Side-chain changes in a nanobody against FliT

The target is the flagellar protein FliT from Thalassomonas, or possibly one domain of it.

Target sequence: MTTEPMQMSAPDLKQELLALIALSEEMLAIAQEEEIDVNLLAEKEQQRSAGVQHFFQAYDKSAYQTEKQLLSTLQQLDRQILTRCNEYKQTVADQLIGFKKNQKAVNAYKGK

Starting nanobody: EVQLVESGGGLVQAGGSLRLSCVASGISFKYSQYAWYRQPPGNERDWVATITPTITEYADSVKGRFTVSRDNAKNTLYLQMNSLEPEDTATYYCWDGNKQIWGQGTLVTVSS

Co-folded model of the target and the binder:
Amino acid sequence: MTTEPMQMSAPDLKQELLALIALSEEMLAIAQEEEIDVNLLAEKEQQRSAGVQHFFQAYDKSAYQTEKQLLSTLQQLDRQILTRCNEYKQTVADQLIGFKKNQKAVNAYKGK
Amino acid sequence: EVQLVESGGGLVQAGGSLRLSCVASGISFKYSQYAWYRQPPGNERDWVATITPTITEYADSVKGRFTVSRDNAKNTLYLQMNSLEPEDTATYYCWDGNKQIWGQGTLVTVSS
């Protein structure tokens, strides 16, 4: 039953939002690690993107307008994940730039 | 493989209490969305409660009487049911909202 195409009743609108929020909370925790497991984060983002697409295909504004708080929470989590990912990319880029500067200094010294 | 195993069901008199457990196997318990559903005899499966890392939600029919919780160290989800009524008689299922899998169910019978 659980992994089979035969399912019990599908989750309602609120349950789909709570699942996306839970997935986003997991992604934020992954993104907050000192060293981000980018492959795991990408896998979770694919899952979340598919879920978001399904949600807005399945429900219109009249159906989800009573859940504005959950939608706002989902949006806030998305912004936090993106912010952390951008900070991480900048940290890696700065480390690479610093490594290249050290190589240039060593090479310049040896050439003299 | 991920599996969910419910326990704690039984026969209880109206006004009584029961605590159901759901042991999850696998990884990522801490960040998953879990829910309790129930299926009264001869009826469709109804939503009872949902828990995420930060959110709990309840069906109106159980709010104030039921409490969902989790113990991440034991990978165990709980449903504390107080002030039980005969209408609470059902097979109770836990559900992993991220993987969309169900447990086997545990029967709760509330006698008048």
């Amino acid at each position: 039953m659980t992994t089979e195409p035969m399912q019990m009743s599908a989750p309602d609108l609120k349950q789909e939002l709570l699942a996306l929020i839970a997935l986003s909370e997991e992604m934020l925790a992954i993104a907050q690690e000192e060293e981000i497991d980018v492959n795991l984060l990408a896998e979770k983002e694919q899952q979340r993107s598919a879920g978001v697409q399904h949600f807005f295909q399945a429900y219109d504004k009249s159906a989800y307008q009573t859940e504005k708080q959950l939608l706002s929470t989902l949006q806030q989590l998305d912004r936090q994940i993106l912010t952390r990912c951008n900070e991480y990319k900048q940290t890696v880029a700065d480390q690479l730039i610093g490594f290249k500067k050290n190589q240039k200094a060593v090479n310049a010294y040896k050439g003299k | 493989e991920v599996q969910l195993v419910e326990s704690g069901g039984g026969l209880v008199q109206a006004g009584g209490s029961l605590r159901l457990s759901c042991v999850a196997s696998g990884i990522s318990f801490k960040y998953s969305q879990y829910a309790w559903y129930r299926q009264p005899p001869g009826n469709e499966r109804d939503w009872v409660a949902t828990i995420t890392p930060t959110i709990t939600e309840y069906a109106d029919s159980v709010k104030g009487r039921f409490t969902v919780s989790r113990d991440n160290a034991k990978n165990t989800l709980y449903l504390q049911m107080n002030s039980l009524e005969p209408e609470d008689t059902a097979t109770y299922y836990c559900w992993d909202g991220n993987k969309q899998i169900w447990g086997q169910g545990t029967l709760v019978t509330v006698s008048s």

The site is mostly helical, running along the target's P11 to A29 and taking in K44, L70 and T73, plus M6 and E67 in loops. Residues are numbered sequentially along each chain, without an antibody numbering scheme. All structures and binding effects here are computed, not measured. Each trial changes the current lead and is compared with it. The first lead is the starting nanobody, which has no reliably modelled placement on FliT.

Trial 1, I55V in CDR2, is predicted to bind far better. The nanobody now takes a definite position, with V55 against the target's L18. Valine is one carbon smaller and may fit more easily, though there are no earlier contacts to compare. This becomes the current lead.

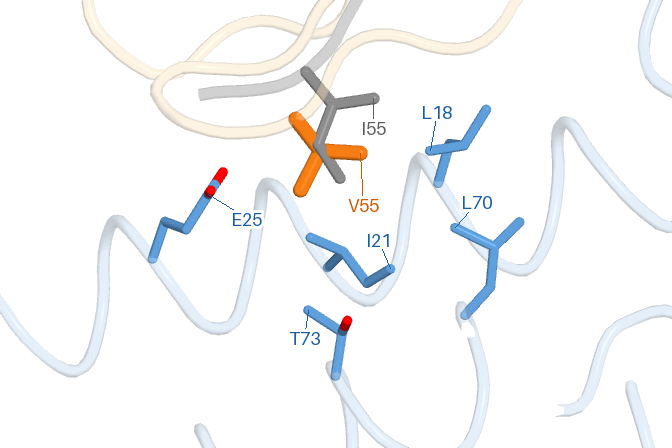
I55V near the target's L18, I21 and L70, with the old side chain gray, the new one orange and target residues blue. Each close-up shows one of several predicted models, with close polar atoms joined by dashes; some don't hold up in repeat predictions, and the text doesn't count them.

In trial 2, Q33L in CDR1 is predicted to impair binding greatly. The binder's Q33 hydrogen-bonds to both the backbone and side chain of the target's Q15 and rests against L18 and A19. Leucine cannot form those bonds, which probably explains why no dependable placement remains. Q33 stays.

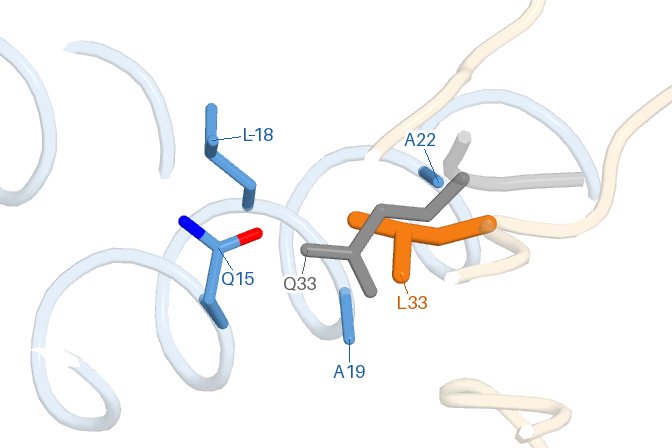
Q33L beside the target's Q15, L18, A19 and A22.

Trial 3, P53V+N98K, is more likely to bind, by the model. In CDR2, P53 lay against the target's A22 and E25; valine keeps the E25 contact and adds a backbone hydrogen bond to it, plausibly using the NH that proline lacks. In CDR3, N98 had no stable contact, whereas K98 forms a salt bridge with the target's E26, despite the like-charged K44 nearby. The binder's V55 also reaches I21. Either change could be responsible, and both carry forward.

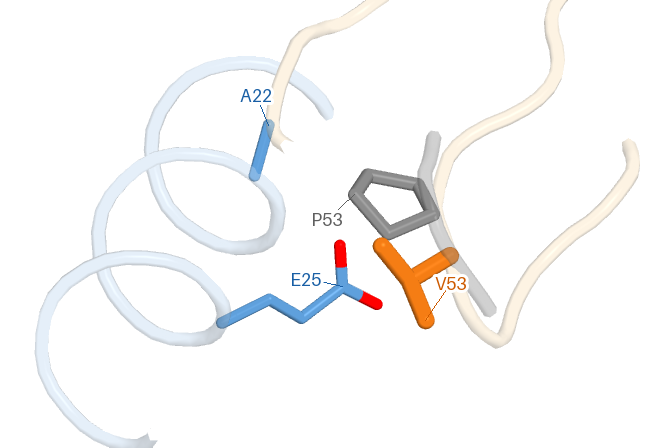
P53V with the target's A22 and E25.

With Q33N+T52V, trial 4 is predicted to bind much worse. The shorter N33 loses both bonds to the target's Q15 and touches only A19. In CDR2, valine keeps the A22 contact of T52 and adds L18, but has no hydroxyl to hydrogen-bond to E25. The binder's V55 also leaves I21. The lost polar bonds are the likely cost, and the lead is unchanged.

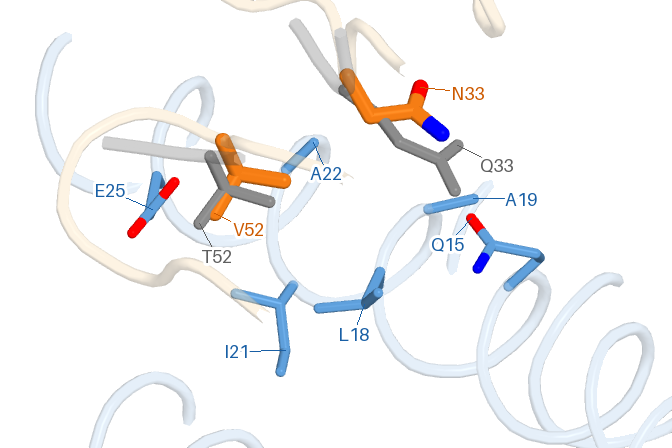
Q33N+T52V among the target's Q15, L18, A22 and E25.

Q33W+T52I, in trial 5, is predicted to impair binding. W33 lies on the target's A19 and A22 without bonding to Q15, and I52 trades the E25 hydrogen bond for packing across L18, I21, A22 and E25. The binder's T50 also loses Q15, V55 loses L18, and K98 is no longer near K44. Broader nonpolar contact apparently cannot make up for the losses, and neither change is kept.

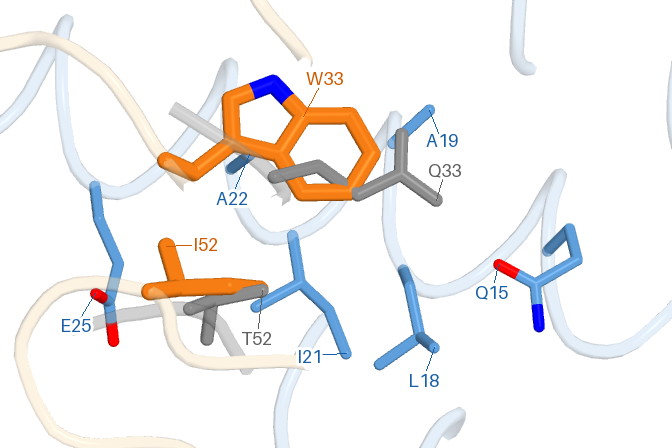
Q33W+T52I with the target's Q15, A19, I21, A22 and E25.

Trial 6, T50I in CDR2, is far less likely to bind, by the model. Isoleucine still meets the target's L18 but cannot make threonine's hydrogen bond to Q15. The binder's Q33 loses its bond to the Q15 side chain too, and framework residue W47 leaves Q15 while gaining P11. This suggests that the hydroxyl supports a wider network around Q15. The change is dropped.

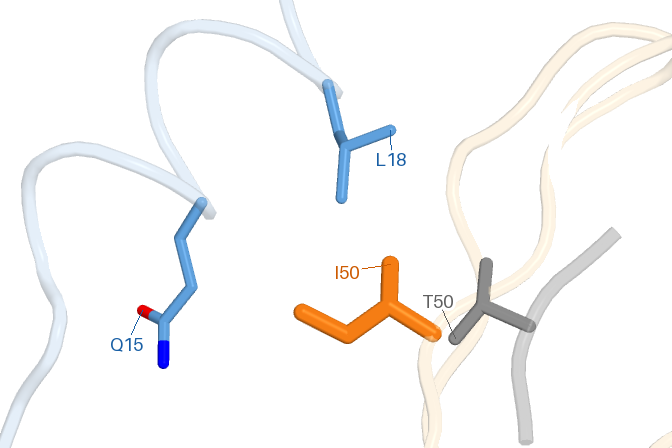
T50I next to the target's Q15 and L18.

For trial 7, Y31W+E57W, the prediction is much worse binding. Y31 in CDR1 lay on the target's E26 and A29, while E57 in CDR2 formed a salt bridge with K14 and touched L18 and L70. With two tryptophans, the model finds no reliable placement. Added bulk or the lost charge pair could be the cause, and the lead stands.

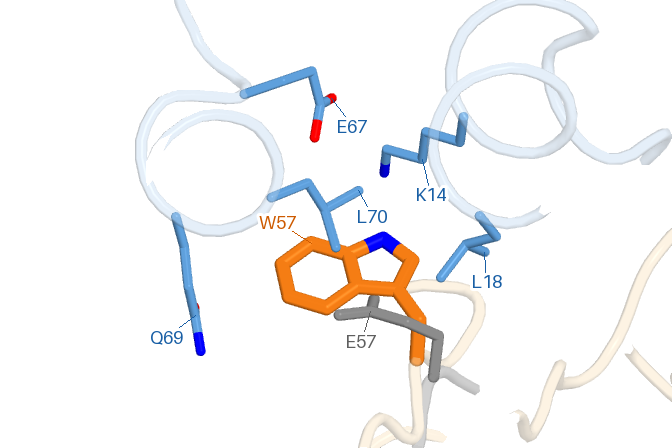
E57W near the target's K14, L18, E67 and L70.

In trial 8, Y34L+T50S is predicted to improve binding. Serine keeps the hydrogen bond to the target's Q15 and gives up threonine's contact with L18, while the binder's W47 gains P11. Neither tyrosine nor leucine at position 34 in CDR1 touches the target consistently. A smaller hydroxyl residue may fit better, or L34 may act indirectly; the contacts do not settle it. Both changes enter the current lead.

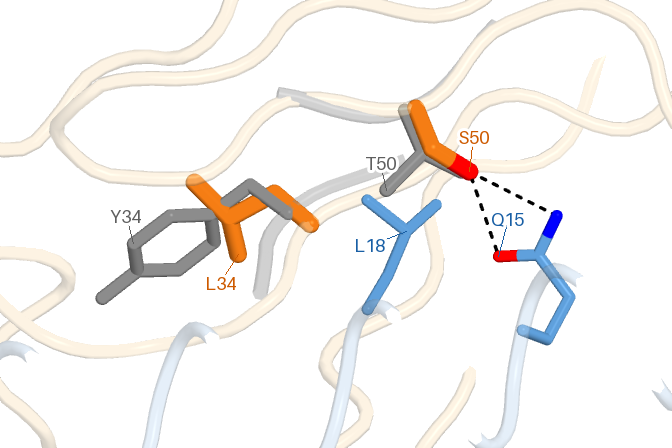
Y34L+T50S with the target's Q15 and L18.

Trial 9, Y31K+V53I, is predicted to bind far worse. The Y31 ring spans the target's E25, E26 and A29, but lysine only grazes the latter two and forms no salt bridge. I53 reproduces valine's contacts with E25. The binder's Q33 loses both Q15 bonds and its A19 contact. Suspicion falls on the missing ring, though the changes are not separated, and both are discarded.

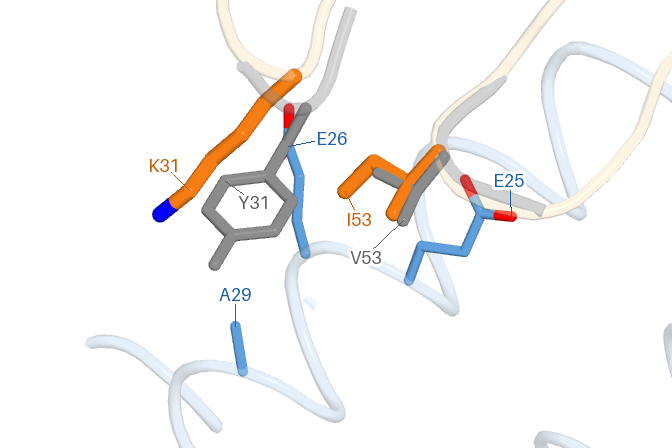
Y31K+V53I beside the target's E25, E26 and A29.

By the model, Y31H+S50H makes trial 10 much less likely to bind. The smaller ring of H31 retains only the target's E26, and H50 leans on L18 instead of bonding to Q15. The binder's Q33 and W47 lose Q15 as well, so the network there appears to come apart. The lead is retained.

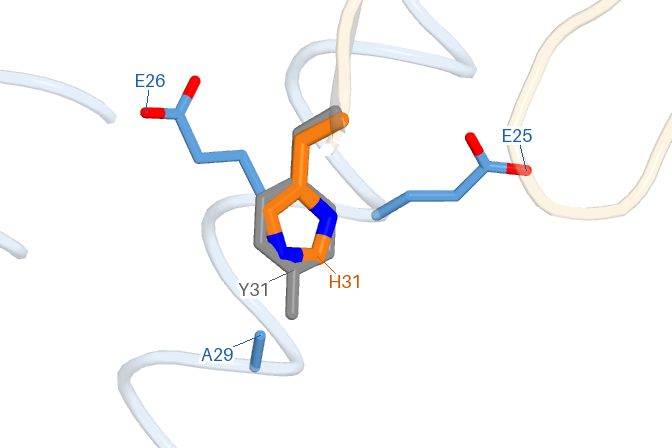
Y31H with the target's E25, E26 and A29.

Trial 11, Y31K+S50D, is predicted to impair binding severely. K31 merely brushes the target's A29, and D50 touches L18 without serine's bond to Q15, perhaps because it lacks a hydroxyl donor. The nanobody shifts: its Q33 leaves Q15 and L18 for A22, W47 gains L18, and K63 approaches the target's like-charged K14. Neither change carries forward.

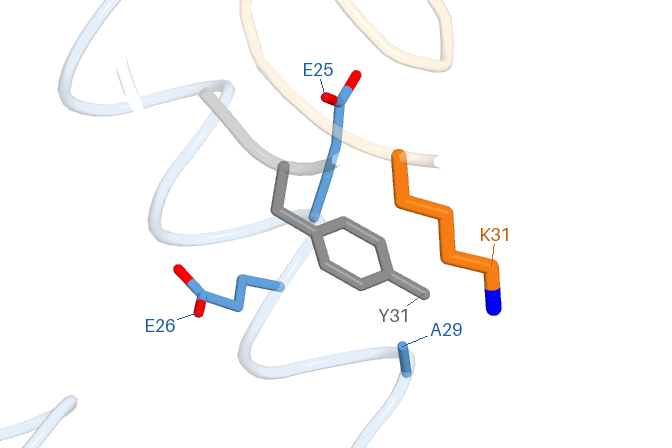
Y31K near the target's E25, E26 and A29.

Y31V, in trial 12, is predicted to bind worse. Valine holds the target's E26 but loses E25 and A29. The binder's V55 gains L70, while Q33 again loses both Q15 bonds and A19. Because this is a single change, it suggests that tyrosine also helps position CDR1 so that Q33 can reach its partner. Y31 stays.

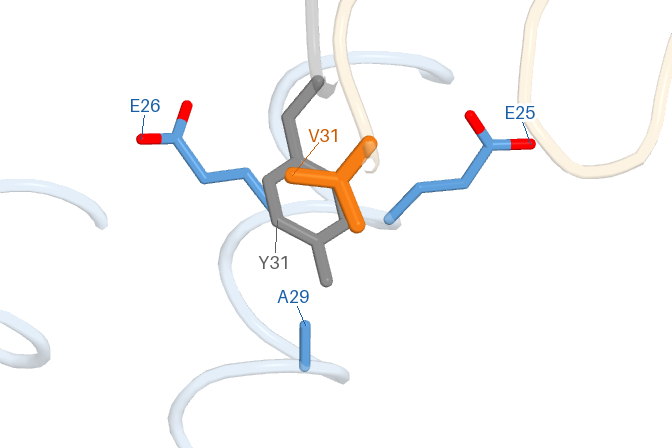
Y31V alongside the target's E25, E26 and A29.

In trial 13, S32F+V55M is less likely to bind, by the model. Position 32 in CDR1 hardly meets the target's A22 with either side chain. The longer M55 reaches T73 and gives up valine's contact with L18. Leaving that hydrophobic patch may be the cost, although an effect of F32 cannot be excluded. The pair is set aside.

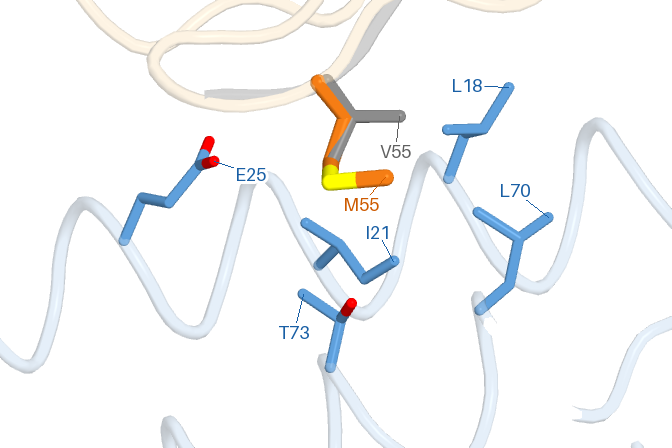
V55M among the target's L18, I21, L70 and T73.

Trial 14, Q33Y+E57W, is predicted to bind much worse. Large rings replace the amide that bonded to the target's Q15 and the carboxylate that paired with K14, and no trustworthy placement results. Either loss might suffice, and the lead keeps both residues.

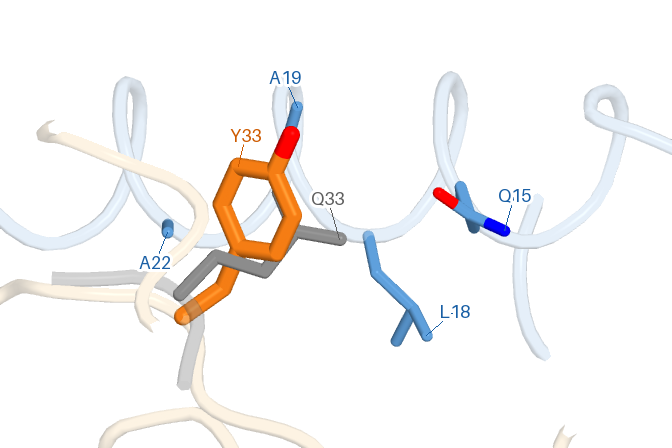
Q33Y with the target's Q15, L18, A19 and A22.

T52I+V55A, in trial 15, is predicted to impair binding heavily. The binder's T52 bonded to the target's E25 and touched L18 and A22, with V55 also on L18; the variant has no well-defined position. I52 still allowed one in trial 5, on an earlier lead, so alanine may be too small, alone or in this pairing. Both are dropped.

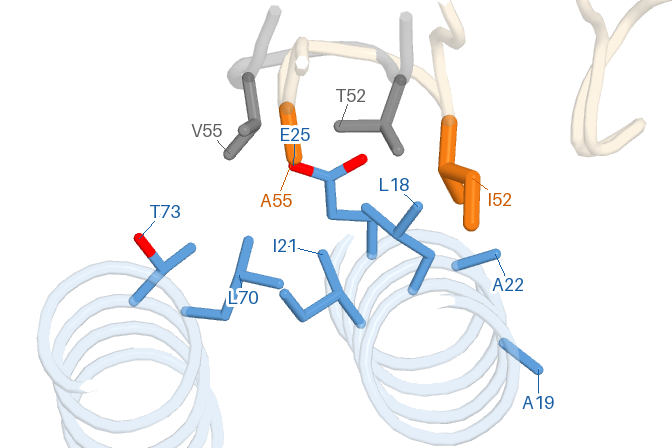
T52I+V55A near the target's L18, I21, A22 and E25.

With Y31Q+E57P, trial 16 is far less likely to bind, by the model. Q31 keeps only the target's A29, and P57 keeps only L18, losing L70 and the salt bridge to K14. The binder's V55 gains L70 and T73, but Q33 loses Q15 and A19. Both ends of the interface seem weakened, and the lead is unchanged.

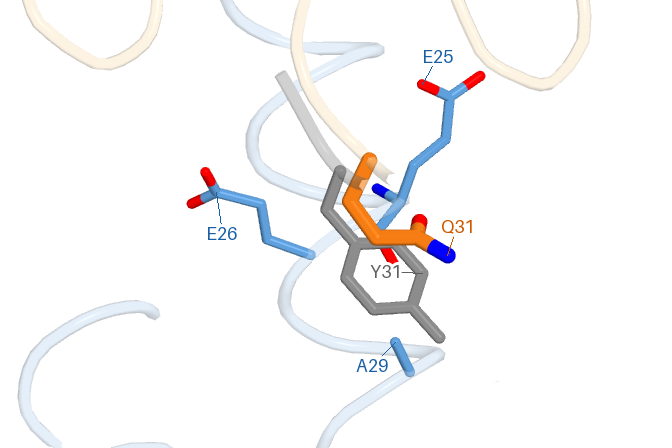
Y31Q beside the target's E25, E26 and A29.

The best design overall comes from trial 8 and carries Y34L+T50S+P53V+I55V+N98K. It has a confidently modelled interface and is predicted to bind far better than the start.

Final nanobody: EVQLVESGGGLVQAGGSLRLSCVASGISFKYSQLAWYRQPPGNERDWVASITVTVTEYADSVKGRFTVSRDNAKNTLYLQMNSLEPEDTATYYCWDGKKQIWGQGTLVTVSS

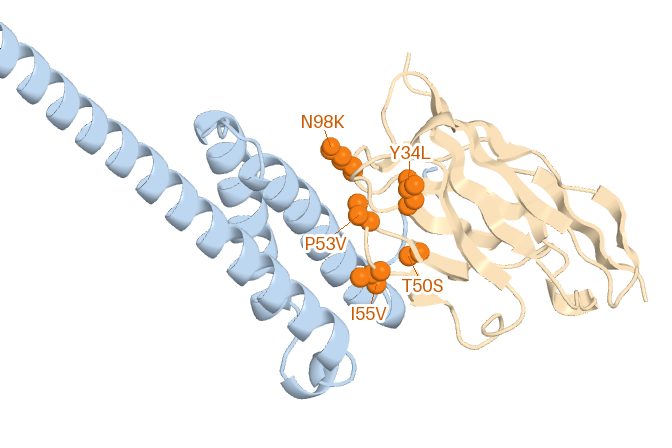
The final complex, with FliT pale blue, the nanobody pale orange and side chains that differ from the start as orange spheres.

The predictions favor a binder that supplies hydrogen bonds to the target's Q15 and E25 while covering the nonpolar L18, A19 and A22 between them. Q15 is best served by glutamine at binder position 33 and a small hydroxyl residue at 50. E25 is held by the hydroxyl of T52, the backbone of V53 and bonds from T54. Tyrosine is preferred at 31, lying across the target's E25, E26 and A29, and compact valine at 55, against L18.

At the edges, the favored design pairs its E57 with the target's K14 and its K98 with E26, although neither is tested alone. Its framework tryptophans, never varied, also make contact: W47 with P11, K14 and Q15, and W102 with M6. The predictions argue against exchanging the polar groups at binder positions 33, 50, 52 and 57 for hydrophobic bulk, shortening Q33, or replacing the Y31 ring.